Designing a minibinder against a Sebaldella DUF4878 protein

The starting design is an 89-residue minibinder with three helices. Its target is a DUF4878 domain-containing protein from Sebaldella, and the sequence shown may be just one domain of it.

Target sequence: MKKFFLVPLLLIYINCSSAAVNYTTENKALLGETIAELRQTAVNNQYEELEKYFLPTFKNNIVLKYLKQYDLSKVNIIVSEPSFERNGRAKNVMILNYASESMYFNITWKFVEDEWKIQNVAERK

Starting design: NREILERGRRLVNQFLDNLDRRMRRYGVDDYDVKDDDGKDWFDRAMDDFIRDLERAKDEEEKERALLQFFRDLNRLMQDLEEEIRRARQ

In silico complex, binder last:
């Protein structure tokens, strides 16, 4: 009797593993939404609201402080498709176009507490 | 002034690159560097730089502001090196 009851419970756990795949798809869609929100926040010069898209690290504080010196409403932001890595990280490129100049940034994202946040920003040379 | 701000950005990028190299040398994650005084130092250096640029009347004064910003970043890096080393323990 008890052995047959355990077999159905095991099959339920296997189906939960399939739900983890659906969860991963949801996480990918959430990054796209997060990037779109970040772009809209930047275009409106909402600098204090930008902070929520960054992990609260020493380096990211420096990046945010320097960003406040630019009128971001005059910057055209182009975003590459993210590449997703194991362990909840993703990477993409952001291109900031202002006047006739383009600045290229390598962005590392980390999935933390059901949100995507920028872990690292590095300007390409 | 756009040119001076771009030069300031390059100094900040150099500072951030140096910080990355030191953290990698000691195997330290950026989360492990907890220096609230360092955050305040950078904020003051940045605010002073922007204020000096706003007050600058000629290119010599703008160059002096940029040089001071460079010195401030170098001093901050010296202070942070101890915190990065401590995070290694």
């Amino acid at each position: 009797m008890k052995k047959f009851f355990l077999v159905p419970l095991l099959l339920i756990y296997i189906n939960c593993s399939s739900a983890a795949v659906n969860y991963t798809t949801e996480n990918k869609a959430l990054l796209g939404e997060t990037i779109a929100e970040l772009r809209q926040t930047a275009v409106n010069n909402q600098y204090e609201e930008l902070e929520k898209y960054f992990l609260p690290t020493f380096k990211n504080n420096i990046v945010l402080k320097y960003l406040k010196q630019y009128d971001l409403s005059k910057v055209n932001i182009i975003v590459s498709e993210p590449s997703f890595e194991r362990n909840g990280r993703a990477k993409n490129v952001m291109i900031l176009n202002y006047a006739s100049e383009s600045m290229y940034f390598n962005i590392t994202w980390k999935f933390v507490e059901d949100e995507w946040k920028i872990q690292n920003v590095a300007e390409r040379k | 002034n756009r040119e001076i701000l771009e030069r300031g950005r390059r100094l900040v990028n150099q500072f951030l690159d140096n910080l990355d190299r030191r953290m990698r040398r000691y195997g330290v994650d950026d989360y492990d560097v907890k220096d609230d005084d360092g955050k305040d130092w950078f904020d003051r250096a940045m605010d002073d730089f922007i204020r000096d640029l706003e007050r600058a009347k000629d290119e010599e004064e703008k160059e002096r502001a940029l040089l001071q910003f460079f010195r401030d970043l170098n001093r901050l890096m010296q202070d942070l090196e101890e915190e990065i080393r401590r995070a290694r323990q």

The binder's first two helices lie against a helical stretch of the target running from F58 to Q69. The first helix also reaches strand residues E101, M103 and E123 on the target, while the loop that follows it sits by the target's L55 and T57. The third helix touches the target's F58. All structures and binding changes described here come from computation, and none has been confirmed by experiment. Each round mutates the best design so far and is compared with it.

Round 1. F49→L changes a residue in the binder's second helix that only grazes the target's Y66. Computed binding goes down sharply, and the mutation is dropped. The variant cannot be placed on the target with confidence. So slight a contact does not explain the loss, but the phenylalanine may support the binder's own core in a way the smaller leucine cannot.

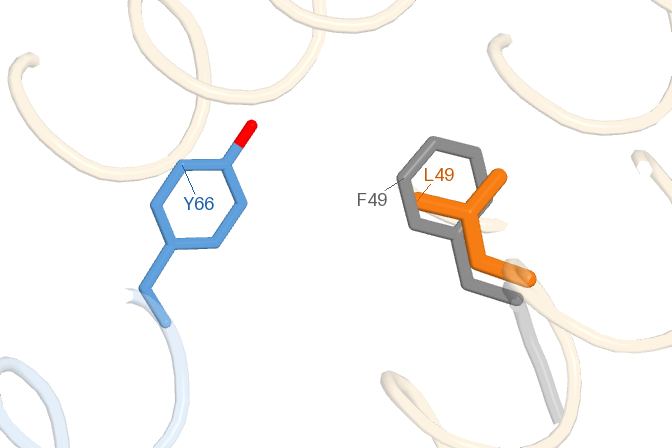
F49→L beside the target's Y66, with the old side chain in gray, the new one in orange and the target in blue. The close-ups each come from a single predicted structure, whose polar contacts are dashed; the discussion ignores those that don't recur across predictions.

Round 2. R2→P/E6→R/K39→Q changes two positions in the first helix and one in the second. The binder's R2 brushes the target's Y98, A99 and E101, its E6 lies near the similarly charged E101, and its K39 skims the target's F58 and N61. The variant is predicted to bind better and becomes the best design so far. P2 holds no lasting contact here, but R6 rests against E101 and Q39 against F58 and N61. The binder's R9 also gains a salt bridge to E101. Relief of the repulsion between two glutamates is a plausible cause, though the three mutations cannot be judged separately.

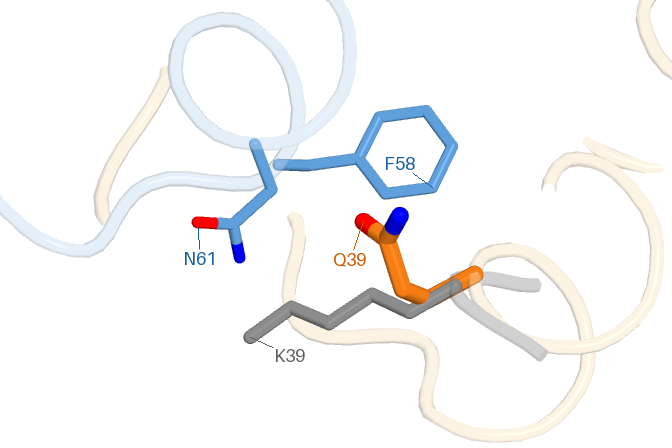
K39→Q with the target's F58 and N61.

Round 3. In N13→W/F42→Y/L80→M, each helix receives a mutation. The binder's N13 hydrogen-bonds to the target's E123, F42 lies against the target's I62 and K65, and L80 meets its F58. Computed binding goes down, so none is kept. W13 spreads across the target's V63, Y66, F105 and V121, Y42 retains only I62, and M80 stays on F58. The binder shifts, its L5 loses a backbone hydrogen bond to Y66, and its R6 leaves E101. The bulky tryptophan may gain its nonpolar contacts by displacing the first helix, although the other mutations could contribute.

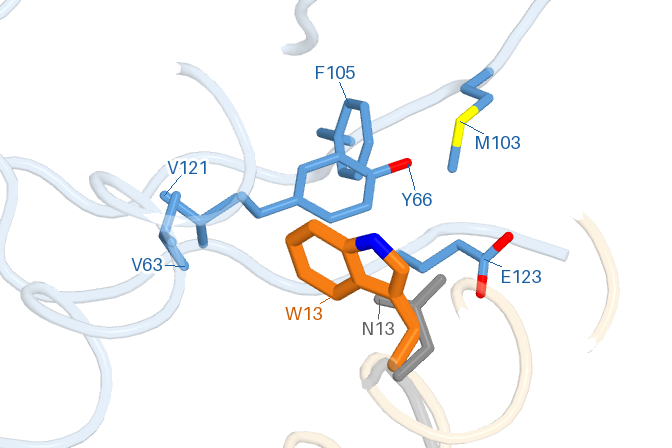
N13→W among the target's V63, Y66, M103, F105, V121 and E123.

Round 4. Y31→E/V33→F alters the loop after the first helix. By now the binder's Y31 has no consistent partner on the target, and V33 only just reaches the target's F58. This pair is predicted to bind better, and both mutations are carried forward. E31 touches the target's L55, forms a salt bridge with its K110 and hydrogen-bonds to its Q119. F33 settles against F58, as does the binder's D35, while the binder's F15 loses that contact. The loop now appears to match its surroundings, offering an acid to a lysine and a ring to a ring, though either mutation might supply most of the gain.

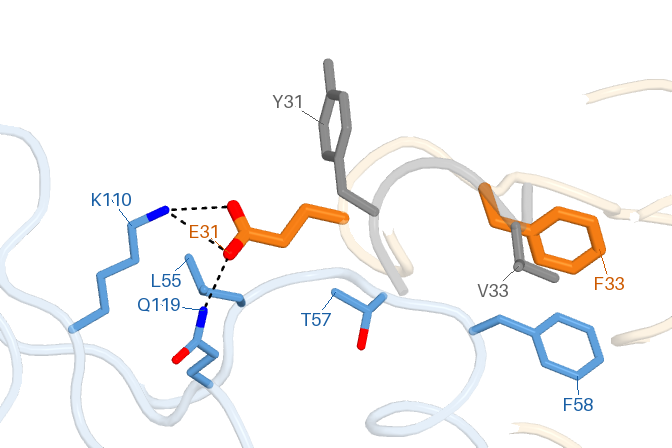
Y31→E and V33→F with the target's L55, T57, F58, K110 and Q119.

Round 5. R9→L/L19→A/E31→N changes the first helix and the loop. The binder's R9 lies against the target's Y66 and M103, makes a backbone hydrogen bond with Y66, hydrogen-bonds to Y70, and forms salt bridges with E101 and E123. L19 covers the target's F58 and K59, and E31 has the partners just described. Computed binding falls steeply, and the variant is set aside. L9 keeps only the nonpolar contacts with Y66 and M103, A19 has no stable contact, and N31 loses the salt bridge to K110. The whole binder also moves. Weakening several attachment points at once probably explains the drop, but their shares are unknown.

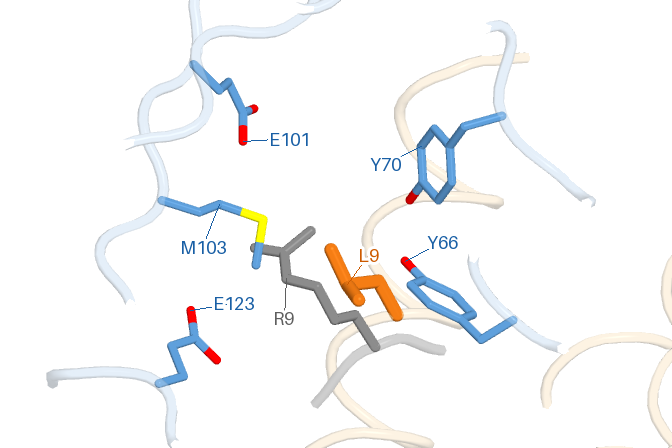
R9→L with the target's Y66, Y70, E101, M103 and E123.

Round 6. R6→K/D35→N/D47→E touches the first helix, the loop and the second helix. The binder's R6 rests on the target's E101, D35 rests on its F58, and D47 forms a salt bridge with its K65. Computed binding stays about level, and the best design so far stands. Each replacement keeps its predecessor's contact. The charges at positions 6 and 47 are preserved and position 35 keeps its shape, which may be all these sites require.

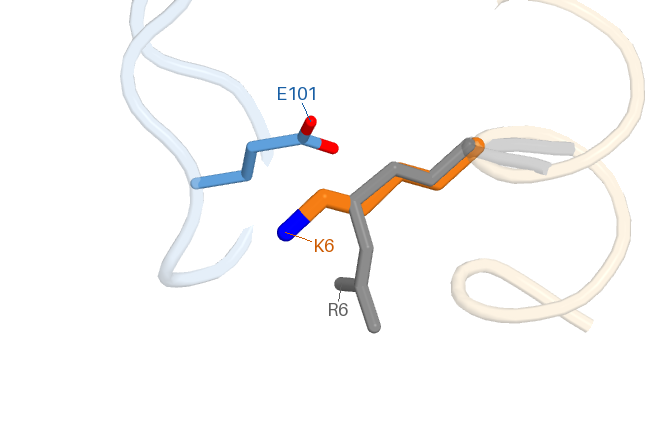
R6→K next to the target's E101.

Round 7. R9→M is made alone, replacing the binder arginine that links the target's Y66, Y70, E101, M103 and E123. The variant is predicted to bind worse and is not kept. M9 lies against Y66 and Y70, but the salt bridges and hydrogen bonds are gone. Methionine can mimic the long nonpolar stem of arginine but not its charged tip, so in this design the polar contacts seem to matter.

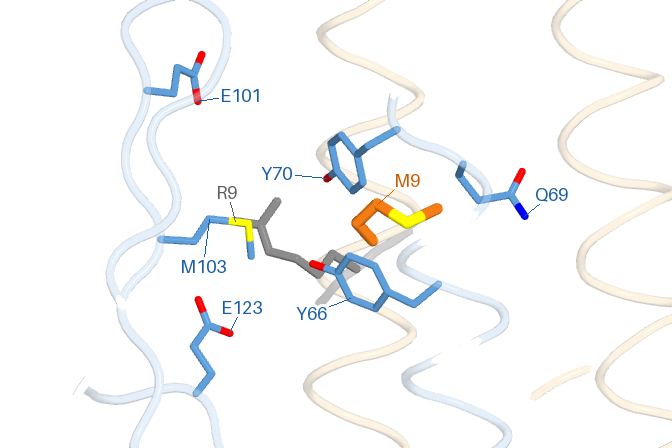
R9→M with the target's Y66, Q69, Y70, E101, M103 and E123.

Round 8. M46→V changes a second-helix residue that sits against the target's K65, Y66 and Q69. Computed binding goes up, making this the best design so far. V46 touches the same residues, and the binder's E31 trades its contact with the target's L55 for one with T57. The contacts alone do not explain the gain. A compact, less flexible side chain may simply fit this spot more easily.

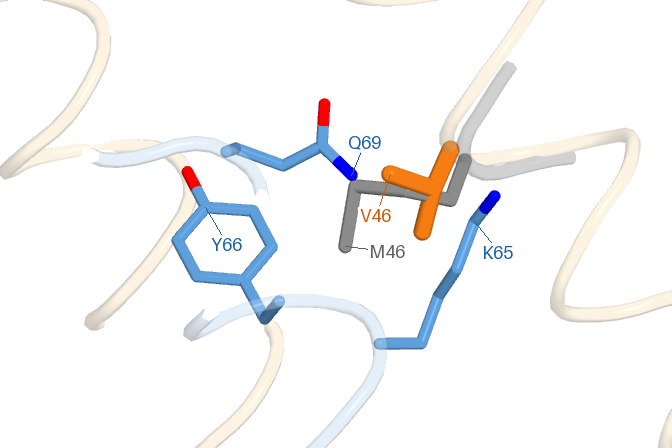
M46→V against the target's K65, Y66 and Q69.

Round 9. R9→M/R10→H/K34→H again replaces the binder's R9, with its salt bridges to the target's E101 and E123, along with its neighbour R10 and the loop residue K34, neither of which holds on to the target. The variant is predicted to bind about as well, and it is not adopted. M9 touches the target's Y66 and M103 and keeps the backbone hydrogen bond, H10 hydrogen-bonds to E123, and H34 grazes the target's P56. The binder's P2, E3 and R6 gain contacts with the target's Y98, E101 and M103, respectively. These additions may offset the lost arginine, though V46 is also new since round 7.

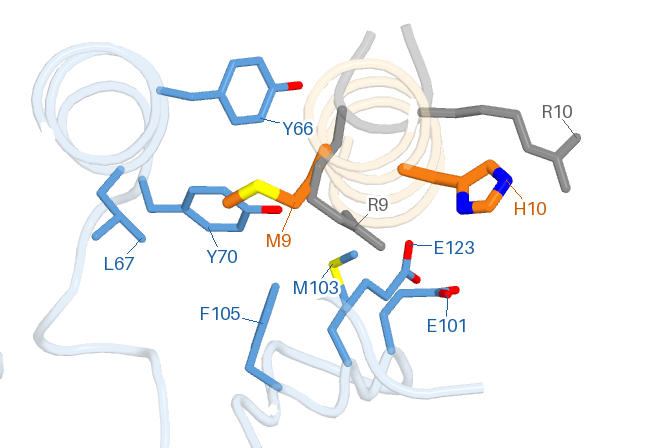
R9→M and R10→H near the target's Y66, Y70, E101, M103 and E123.

Round 10. R10→H alone changes a first-helix residue with no regular target contact. Computed binding is essentially unchanged, and R10 stays. H10 finds no partner either, and a new salt bridge between the binder's D30 and the target's K59 brings no evident benefit. The histidine seems to reach the target's E123 only when R9 has given it up.

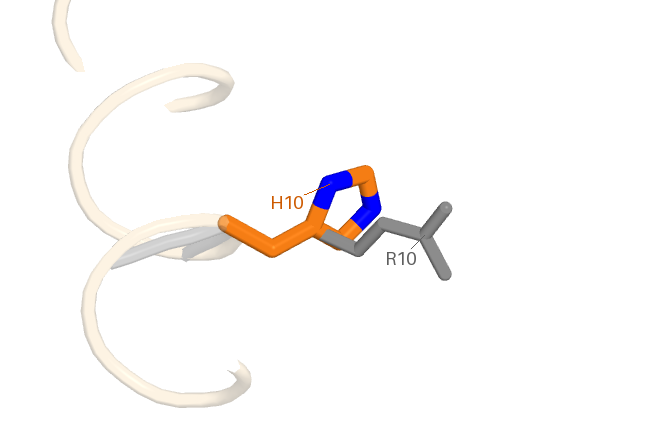
R10→H, with no target residue close enough to be drawn.

Round 11. V12→W/I50→H replaces the binder's V12, which meets the target's Y66 from the first helix, and I50, which meets its Q69 from the second. The variant is predicted to bind far worse and is discarded. It has no reliable placement, so its contacts cannot be read. Tryptophan may be too large for the space beside Y66, or the more polar histidine may be a poor substitute for isoleucine, and this round cannot distinguish the two.

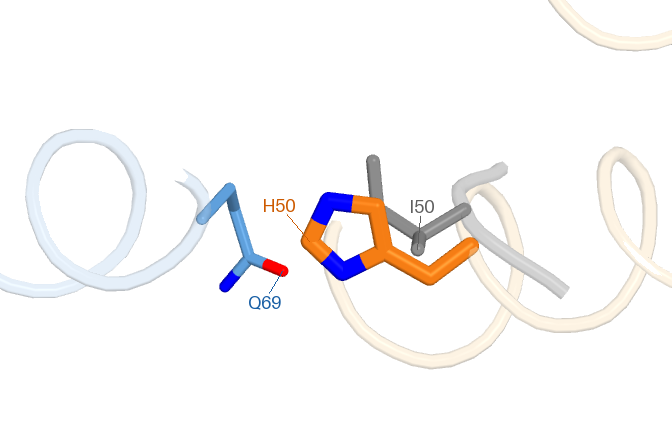
I50→H beside the target's Q69, with the variant laid onto the earlier design's pose.

Round 12. L80→I swaps the third-helix residue that touches the target's F58. Computed binding hardly moves, so leucine remains. I80 meets the same ring, suggesting that a nonpolar side chain of this size serves with either branching pattern.

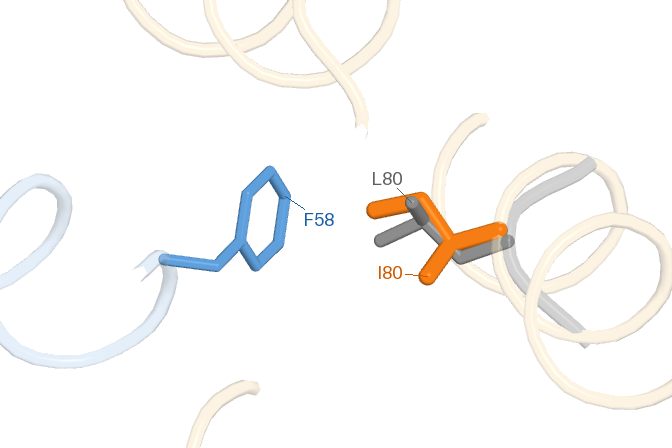
L80→I next to the target's F58.

Round 13. D30→S/D43→N removes two acids from the binder. D30, in the loop, lies against the target's T57 and K59, and D43, in the second helix, lies against its K65. The variant is predicted to bind much as before and is not carried forward. S30 only brushes its partners, N43 stays on K65, and the binder's L19 loses touch with K59. Neither charge appears essential, perhaps because the binder's D20 and D47 already pair with those lysines.

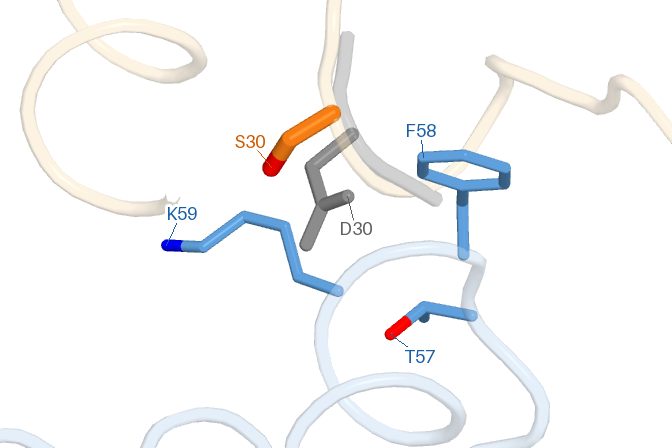
D30→S with the target's T57, F58 and K59.

Round 14. R9→M/R10→H replaces the binder's salt-bridging R9 and unengaged R10, this time leaving K34 alone. Computed binding holds roughly steady, and the best design so far is retained. M9 again sits on the target's Y66 and M103, while H10 hydrogen-bonds to its E123. The binder's P2, R6 and N13 pick up contacts, and its F15 loses the target's I62. H34 was therefore not needed for the level result in round 9, and H10 may partly take over the job of R9.

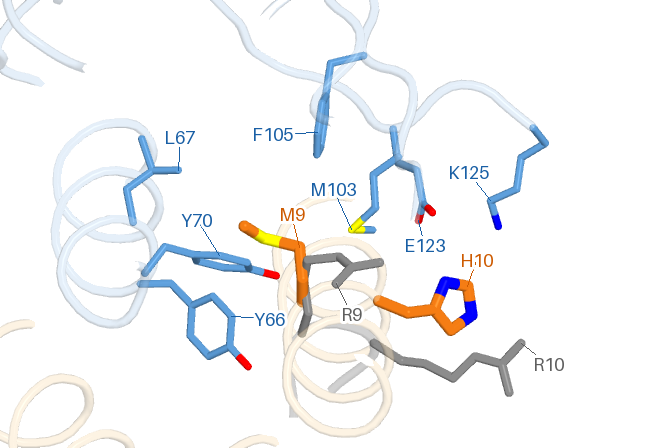
R9→M and R10→H with the target's Y66, Y70, M103, F105 and E123.

Round 15. R6→Y/R9→Y/V46→D changes the binder's R6, which touches the target's E101, its R9, which bridges E101 and E123, and its V46, which lies against the target's K65, Y66 and Q69. Computed binding goes down a long way, and all three mutations are dropped. Y6 still touches E101, and Y9 reaches the target's Y66, M103 and F105 and hydrogen-bonds to E123, but neither offers a positive charge. D46 keeps K65 and hydrogen-bonds to Q69 while losing Y66. Leaving the target's acids without a countercharge and putting a charge in a nonpolar spot could both be costly.

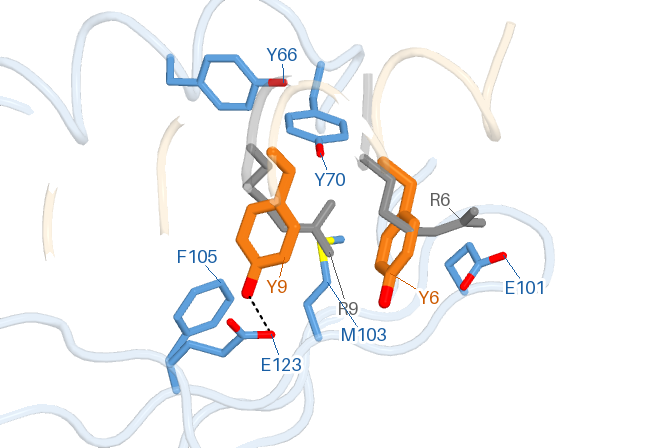
R9→Y and R6→Y with the target's Y66, Y70, E101, M103, F105 and E123.

Round 16. R9→M/R10→H/D43→N combines earlier mutations, replacing the binder's R9 at the target's glutamates, the unengaged R10, and D43 at the target's K65. There is no clear change in computed binding, and the variant is not kept. M9 rests on the target's Y66 and M103, H10 bonds to its E123, and N43 stays against K65. As in round 14, the histidine and the added first-helix contacts seem to compensate for the arginine without surpassing it.

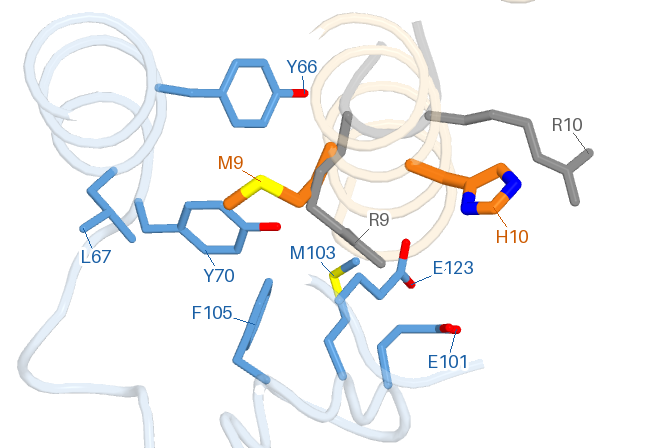
R9→M and R10→H among the target's Y66, L67, Y70, E101, M103, F105 and E123.

The best design overall is the one from round 8, carrying R2→P/E6→R/Y31→E/V33→F/K39→Q/M46→V. It is predicted to bind far better than the starting design, and its modelled interface is a confident one.

Final design: NPEILRRGRRLVNQFLDNLDRRMRRYGVDDEDFKDDDGQDWFDRAVDDFIRDLERAKDEEEKERALLQFFRDLNRLMQDLEEEIRRARQ

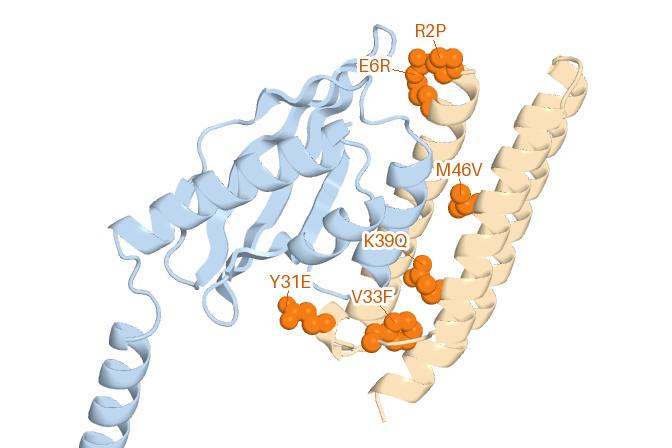
The final complex, with the target in pale blue, the binder in pale orange and the side chains that differ from the start as orange spheres.

The predictions favor a binder that covers the target's F58, I62 and Y66 with nonpolar side chains of well-matched size. Binder residues V12, F15, L16, L19, F33, F42 and V46 provide much of that cover, with leucine or isoleucine at position 80. Valine is preferred to methionine at position 46, the only gain traced to a single mutation. F49 is best retained even though it scarcely meets the target.

Around this patch, the predictions favor complementary charges. Arginine or lysine at binder position 6 and arginine at position 9 face the target's E101 and E123, with M9 plus H10 a roughly equal alternative to R9. Glutamate at binder position 31 suits the target's K110 and Q119, and either acid at position 47 suits its K65. Binder positions 10, 30, 34, 35 and 43 tolerate the substitutions tried. The changes to avoid are shrinking F49 to leucine and, on the weaker evidence of combined mutations, tryptophan at 12 or 13, histidine at 50, aspartate at 46, and stripping the charged and nonpolar contacts from positions 9, 19 and 31 together.